User: The target is a MaoC-like domain-containing protein from Haloferacaceae.

Target sequence: MHPDAAASTRQHYEDLDPDEVWELETATLARDDIVAFAEQYDPQPFHVDEDAARESMFGGLIASGLHTYCVCNRLATEAFFQRVAFLCGRGLSEFYWHRPVRPGDTLSGWVELGEMRVSESDPERGYVDVEITGVNQRDEVVISWTAHALVARRPR

Starting minibinder: MSLSGGGGSAEEKYLEAEAKRKERLLRALTSAIEGYKERLERALSSEDKDEALIAKYRQKIKSSEENYKDVEEEYKEVKRELEEVRSS

A model of the two together, with the target as the first chain:
């Protein structure tokens, strides 16, 4: 029996404190992982080929922005989304890549809440804007976005 | 005749998008600084002070405030350029 399954008590809409911040764990992006991801999903020369990257405006290899999103989204899922009664995402907004991510960079960050409201058409659900910020090891913001989530309200 | 200013130049639209991106970034850094300060306060009021944790959050606050200042200067420049484009 896995201990996480036994300790997993999901927060419902009413349990969410709008002033709370959820800190992300860390993840390091290794060069080989950057190349492998980009070869599959975003094979721009500056993500896969060191010589091409050196000659690019980036001056060296950088991770695909999609890869950066995937890593930070996994960290946000572990820190927040899998701990709440998350029903689904409705979309993303205010999505920005602010700085390149390079081989060896360590990503972390936090989750915070924006607007929250109960659905008028389905009072068993709430809309929650979930704001995610990813930073590197120098505390520079590399990515930010808002996830528009549906979260279940507490059952009666 | 349409009198709206909504059709601004391509340069104006680019600068508006840059201003919005930097506003989001400044908001994110504000949140980071506030969060680290809160965690530092909790660490300082603990019975058994964790000196490594205190040092960690002091450094994160310092780094984040320095990053904020740099972005704030970039934002002010974007806003200045946007104002010049709009008034020419």
């Amino acid at each position: 029996m896995h201990p996480d399954a036994a300790a997993s008590t999901r927060q419902h809409y009413e349990d969410l404190d709008p002033d709370e911040v959820w800190e992300l764990e860390t993840a390091t992006l290794a060069r080989d992982d950057i190349v492998a991801f980009a070869e599959q999903y975003d094979p721009q020369p500056f993500h896969v080929d060191e010589d091409a990257a050196r000659e690019s405006m980036f001056g060296g290899l950088i991770a695909s922005g999609l890869h950066t999103y995937c890593v930070c989204n996994r960290l946000a899922t572990e820190a927040f989304f899998q701990r709440v009664a998350f029903l689904c995402g409705r979309g993303l907004s205010e999505f920005y890549w602010h700085r390149p991510v390079r081989p060896g960079d360590t990503l972390s960050g936090w989750v915070e809440l924006g607007e929250m409201r109960v659905s008028e058409s389905d009072p068993e659900r709430g809309y929650v804007d979930v704001e995610i910020t990813g930073v590197n090891q120098r505390d520079e913001v590399v990515i930010s976005w808002t996830a528009h989530a549906l979260v279940a309200r507490r059952p009666r | 005749m349409s009198l709206s200013g909504g059709g601004g130049s391509a340069e104006e639209k680019y600068l508006e998008a840059e201003a919005k991106r930097k506003e989001r970034l400044l908001r994110a850094l504000t949140s980071a600084i506030e969060g680290y300060k809160e965690r530092l306060e909790r660490a300082l009021s603990s019975e058994d002070k964790d000196e490594a944790l205190i040092a960690k959050y002091r450094q994160k606050i310092k780094s984040s405030e320095e990053n904020y200042k740099d972005v704030e200067e970039e934002y002010k420049e974007v806003k200045r350029e946007l104002e010049e484009v709009r008034s020419s």

Reply: Every structure and every effect on binding described here is computed, with no experimental measurement behind it.

User: The first variant has Leu25→Arg and Asn67→Ala. On helix 1, Leu25 rests against the target's His98 and Val141; on helix 2, Asn67 hydrogen-bonds to its backbone at Arg138 and Asp139. What happens?

Reply: The pair is expected to hurt, so the start remains the working design. No reliable binding arrangement emerges. Arginine may fit poorly beside a nonpolar valine, and alanine cannot make asparagine's side-chain hydrogen bonds.

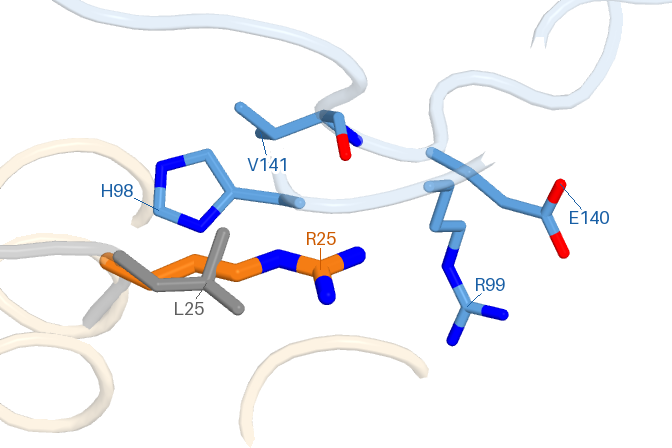
Leu25→Arg, overlaid on the earlier pose, with the old side chain gray, the new one orange and target His98, Arg99, Glu140 and Val141 blue. The close-ups each come from a single predicted structure, whose polar contacts are dashed; the text goes by what most predictions agree on, which may be fewer bonds.

User: What about Lys60→Arg, Ser63→His and Asn67→Asp? Lys60 forms a salt bridge with target Asp139, Ser63 lies against it, and Asn67 holds that loop's backbone.

Reply: This is a predicted loss. Arg60 keeps the bridge, His63 only grazes the loop, and Asp67 pairs with target Arg99. Aspartate lacks asparagine's hydrogen-bond donor, which may weaken the hold on the loop.

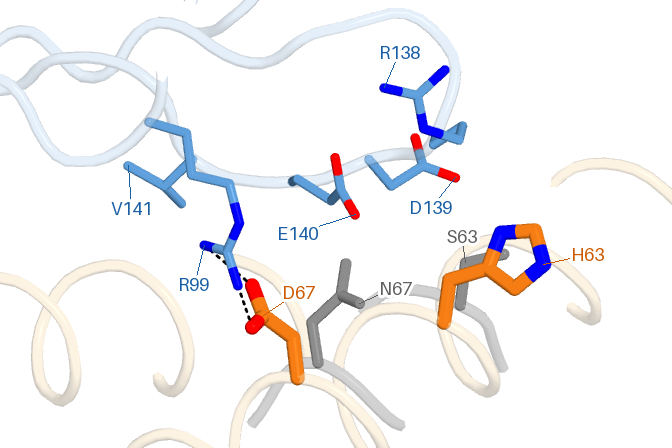
Asn67→Asp and Ser63→His near target Arg99, Arg138, Asp139, Glu140 and Val141.

User: And Lys60→Arg with Tyr57→Asn? Lys60 bridges to target Asp139, while Tyr57 just brushes target Glu23.

Reply: The predicted effect is about neutral, and the working design stays. Asn57 has no lasting partner, Arg60 hardly reaches Asp139, and binder Asn67 loses its bond to target Arg138. Those contacts seem individually dispensable here.

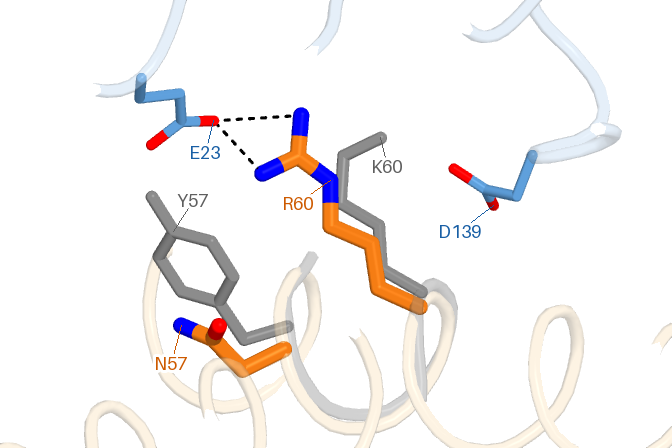
Lys60→Arg and Tyr57→Asn with target Glu23 and Asp139.

User: How do Lys20→Ile and Tyr57→Phe fare? The old residues lightly touch target Tyr96 and Glu23, respectively.

Reply: They rank far lower, with no dependable placement on the target. Such faint original contacts don't explain a drop this large.

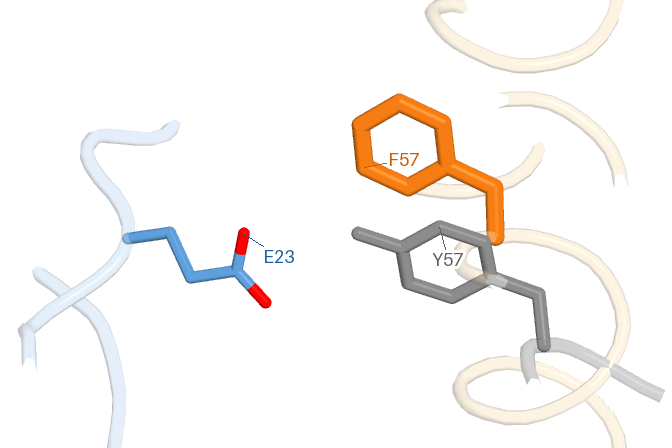
Tyr57→Phe beside target Glu23.

User: Take Arg21→Ser, Arg24→Lys and Ala28→Ile, all on helix 1. Arg21 lies against target Tyr96 and His98 and hydrogen-bonds to the latter. Arg24 contacts target Tyr96 and Ser144, and Ala28 meets target Thr133.

Reply: This brings a large predicted gain and becomes the working design. Ser21 sits against Tyr96, Lys24 bridges to target Glu94, and Ile28 lightly touches target Trp110, Thr133, Val141 and Ser144. Binder Glu74 gains a salt bridge with target Arg99, though binder Lys22 also nears that positive charge. Trimming two arginines may let the helix settle while isoleucine adds nonpolar surface, but no swap can be credited alone.

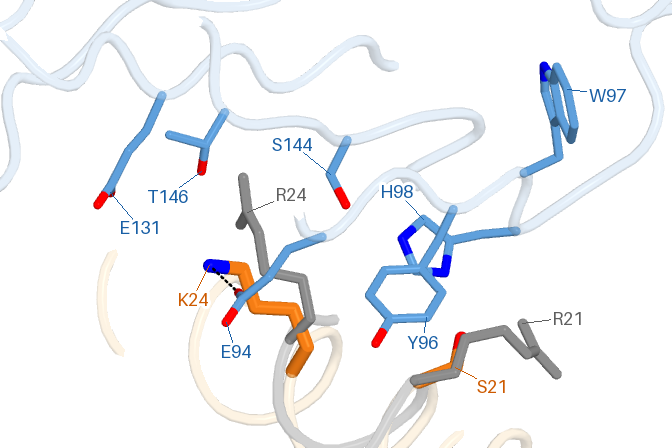
Arg24→Lys and Arg21→Ser among target Glu94, Tyr96, Trp97, His98, Glu131, Ser144 and Thr146.

User: On that design, what do Ser31→Tyr and Asn67→Arg do? Ser31 grazes target Glu112; Asn67 bonds to the target backbone at Arg138 and Asp139 and leans on Glu140.

Reply: They are computed to be strongly unfavorable, leaving the binder's position uncertain. Both side chains are much larger and may crowd the interface.

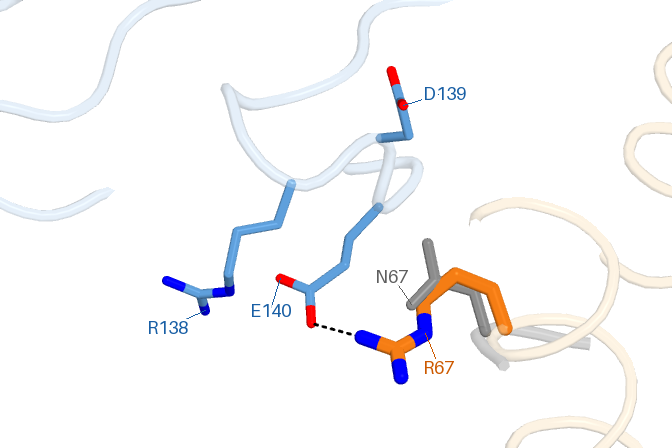
Asn67→Arg by target Arg138, Asp139 and Glu140.

User: Consider Leu25→Ala with Ser64→Phe. Leu25 contacts target His98 and Val141, and Ser64 only skims target Asp139.

Reply: This variant ranks higher and takes over as the working design. Ala25 still meets His98, while Phe64 lies against target Trp110 and Asp139. Binder Ser21 gains hydrogen bonds to His98 and binder Lys20 settles on target Tyr96, although binder Lys24 loses its salt bridge. Alanine may make room for a closer approach while the aromatic ring covers exposed tryptophan; their shares are unresolved.

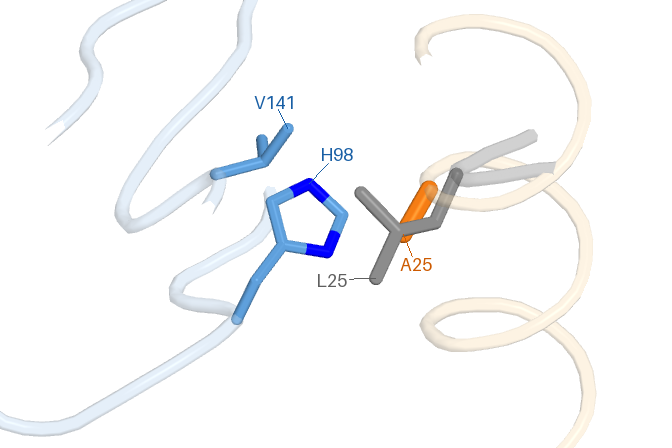
Leu25→Ala with target His98 and Val141.

User: What comes of Ala25→Gln and Asn67→His? Ala25 sits against target His98, and Asn67 still holds the target's Arg138–Glu140 loop.

Reply: The predicted effect is strongly negative. The binder shifts, neither new residue keeps a partner, and binder Ser21 and Lys24 leave target Tyr96. Glutamine may be too long for the space, and histidine may miss asparagine's bonding geometry.

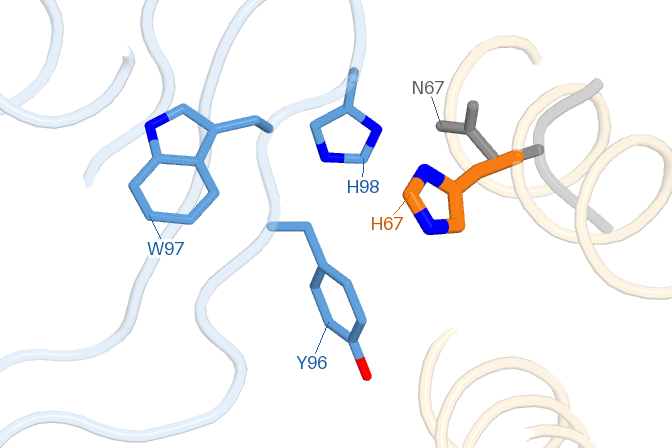
Asn67→His with target Tyr96, Trp97 and His98, the old binder overlaid on the new pose.

User: How about Ser21→Met, Ala25→Thr and Ile28→Phe? Ser21 touches target Tyr96 and bonds to His98, Ala25 meets that histidine too, and Ile28 now rests on target Val141.

Reply: Together they are expected to hurt badly. Met21 only brushes target Trp97, Thr25 hydrogen-bonds to His98, and Phe28 contacts target His98, Thr133, Val141 and Ser144. The binder moves: its Tyr36 gains bonds to target Trp110 and Glu112, but its Lys20, Lys24 and Leu29 lose contacts. The added bulk probably displaces helix 1.

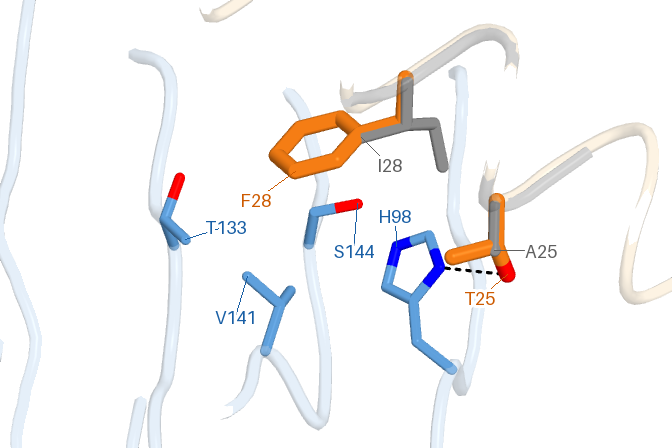
Ile28→Phe and Ala25→Thr near target His98, Thr133, Val141 and Ser144, the old binder overlaid on the new pose.

User: And Tyr14→Phe, Lys20→Arg and Glu81→Met? Only Lys20 has a consistent partner, target Tyr96.

Reply: The ranking hardly moves, so the swaps are not kept. Arg20 also lies along Tyr96, while Phe14 and Met81 stay off the interface. Either long, basic side chain seems able to cover the ring.

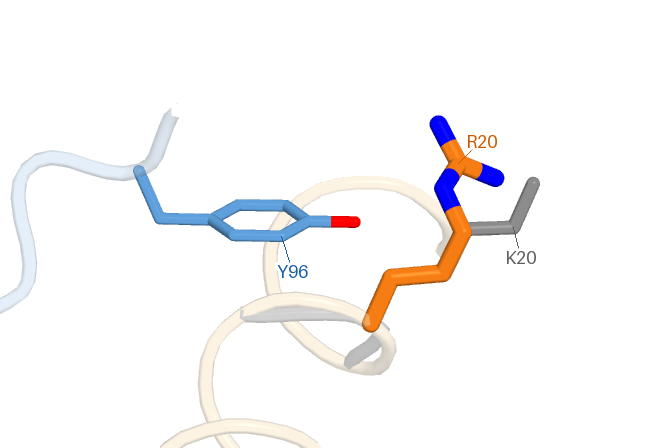
Lys20→Arg beside target Tyr96.

User: Suppose we have Arg39→Tyr, Gln59→Tyr and Phe64→Tyr. Arg39 bridges to target Glu23, Gln59 has no regular partner, and Phe64 contacts target Trp110 and Asp139.

Reply: That gives a large predicted loss. The pose changes, with Tyr39 unengaged, Tyr59 grazing Asp139 and Tyr64 keeping phenylalanine's partners. Losing the salt bridge is a plausible cause, though the other tyrosines may contribute.

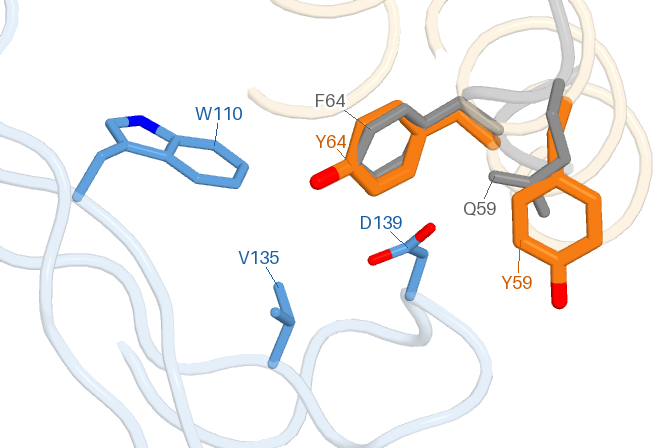
Phe64→Tyr and Gln59→Tyr near target Trp110, Val135 and Asp139.

User: What of Ile28→Thr and Asn67→Asp? Ile28 rests on target Val141, and Asn67 bonds to the target's loop backbone.

Reply: The variant ranks much lower. Thr28 contacts target Trp110 and Thr133 instead. Asp67 bridges to target Arg99, touches Glu140 and bonds to Val141's backbone, but the original backbone bonds vanish. Binder Asp70 also nears Glu140's like charge, and binder Lys20 and Ser21 each lose a contact. The new polar interactions apparently cannot compensate.

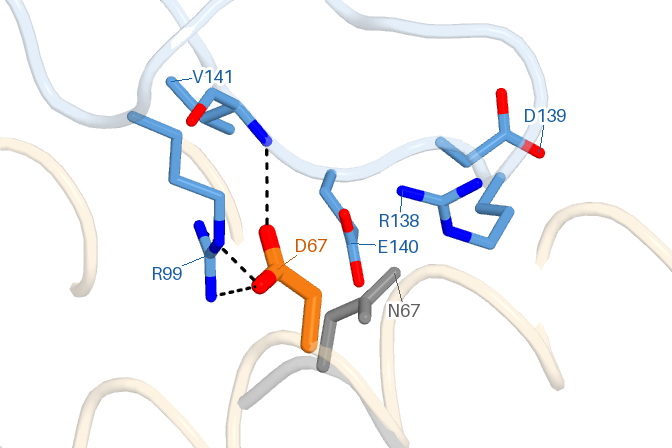
Asn67→Asp among target Arg99, Arg138, Asp139, Glu140 and Val141.

User: How do Ala32→His and Glu74→Lys do? Ala32 sits against target Trp110, and Glu74 pairs with target Arg99.

Reply: They are computed to be unfavorable. His32 still meets Trp110, but binder Ile28 loses target Val141. Lys74 puts positive charge beside Arg99, which now pairs with binder Asp70. Repulsion and crowding could both contribute.

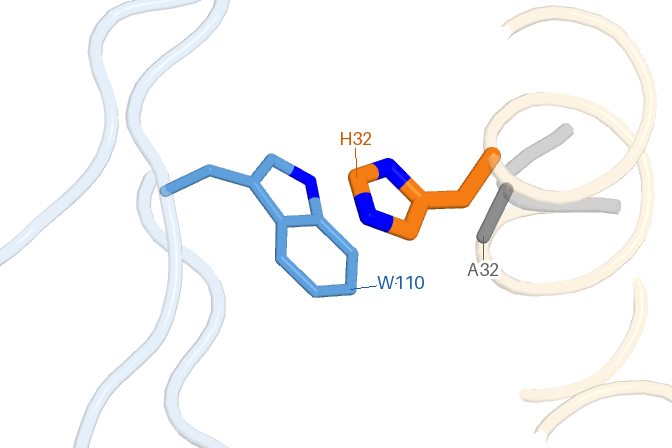
Ala32→His against target Trp110.

User: What about Ile28→Pro and Gln59→Tyr? Ile28 contacts target Val141, while Gln59 is unengaged.

Reply: A large loss is predicted. Pro28 meets target Thr133, and Tyr59 skims target Asp139. Binder Lys24 trades target His98 for Glu94, and binder Ser21 leaves target Tyr96. Proline lacks the backbone NH a helix needs and may distort helix 1, though Tyr59 could share the blame.

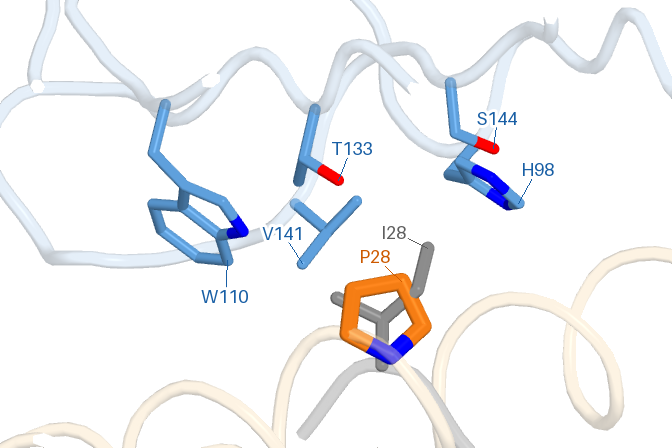
Ile28→Pro near target His98, Trp110, Thr133, Val141 and Ser144.

User: Take Lys20→Gly, Ser63→Ala and Asp70→Ser. Lys20 lies on target Tyr96, Ser63 now hydrogen-bonds to target Asp139 and the Arg138 backbone, and Asp70 brushes target Arg99.

Reply: The predicted effect is heavily negative. The binder relocates, putting Ala63 against target His98 and Val141 and leaving Gly20 and Ser70 without partners. Removing both the serine hydroxyl and the lysine side chain probably loosens both helices' hold.

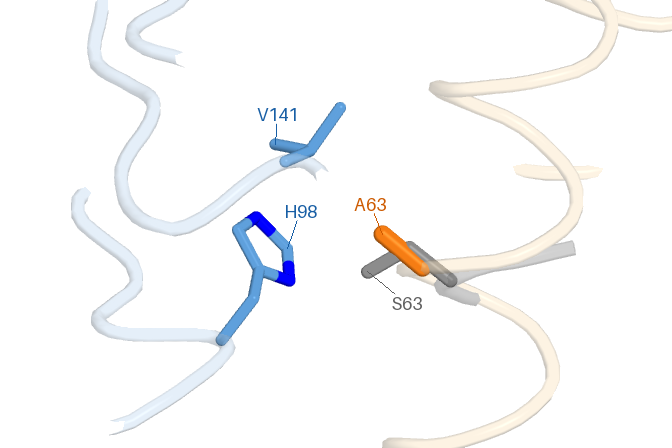
Ser63→Ala with target His98 and Val141, the old binder overlaid on the new pose.

User: And Lys60→Asp, Ser63→Asp and Glu74→Arg? Lys60 and Ser63 both engage target Asp139, and Glu74 bridges to target Arg99.

Reply: These are expected to hurt severely, and no trustworthy complex emerges. Each swap would put like charges together, so repulsion is the likely reason.

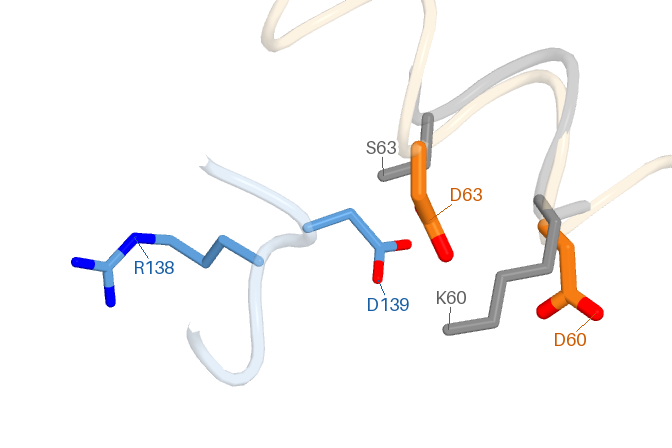
Ser63→Asp and Lys60→Asp by target Arg138 and Asp139, the variant overlaid on the earlier pose.

User: Which design is best overall?

Reply: The one carrying Arg21→Ser, Arg24→Lys, Leu25→Ala, Ala28→Ile and Ser64→Phe. It ranks far above the start, and its interface is predicted with confidence.

Final sequence: MSLSGGGGSAEEKYLEAEAKSKEKALRILTSAIEGYKERLERALSSEDKDEALIAKYRQKIKSFEENYKDVEEEYKEVKRELEEVRSS

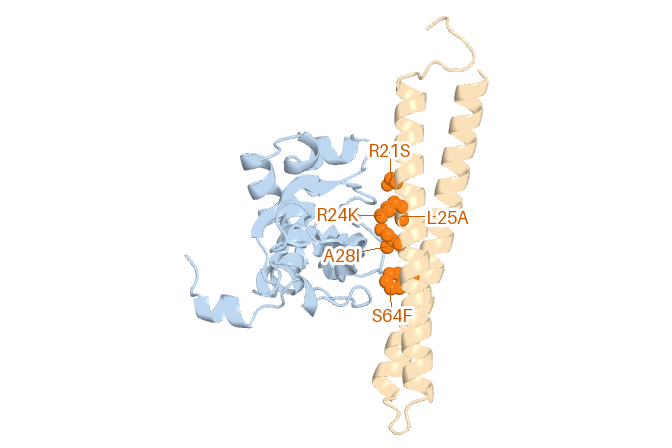
The final complex, with the target pale blue, the binder pale orange and the changed side chains as orange spheres.

User: What does this target want from a binder?

Reply: On helix 1, the predictions favor small residues, Ser21 and Ala25, near the target's Tyr96 and His98, flanked by long basic side chains at binder positions 20 and 24. Nonpolar Ile28 and Leu29 cover target Val141, Ala32 meets target Trp110, and Arg39 pairs with target Glu23.

On helix 2, they favor aromatic Phe64 against Trp110, neutral hydrogen-bonding Ser63 and Asn67 along the target's Arg138–Glu140 loop, a positive residue at 60 near target Asp139, and acidic Glu74 opposite target Arg99.

Because the swaps come in groups, each preference is an inference. The predictions argue against extra bulk at binder positions 21 and 25, proline within helix 1, replacing Asn67, and placing acids beside Asp139 or a base at 74 facing Arg99.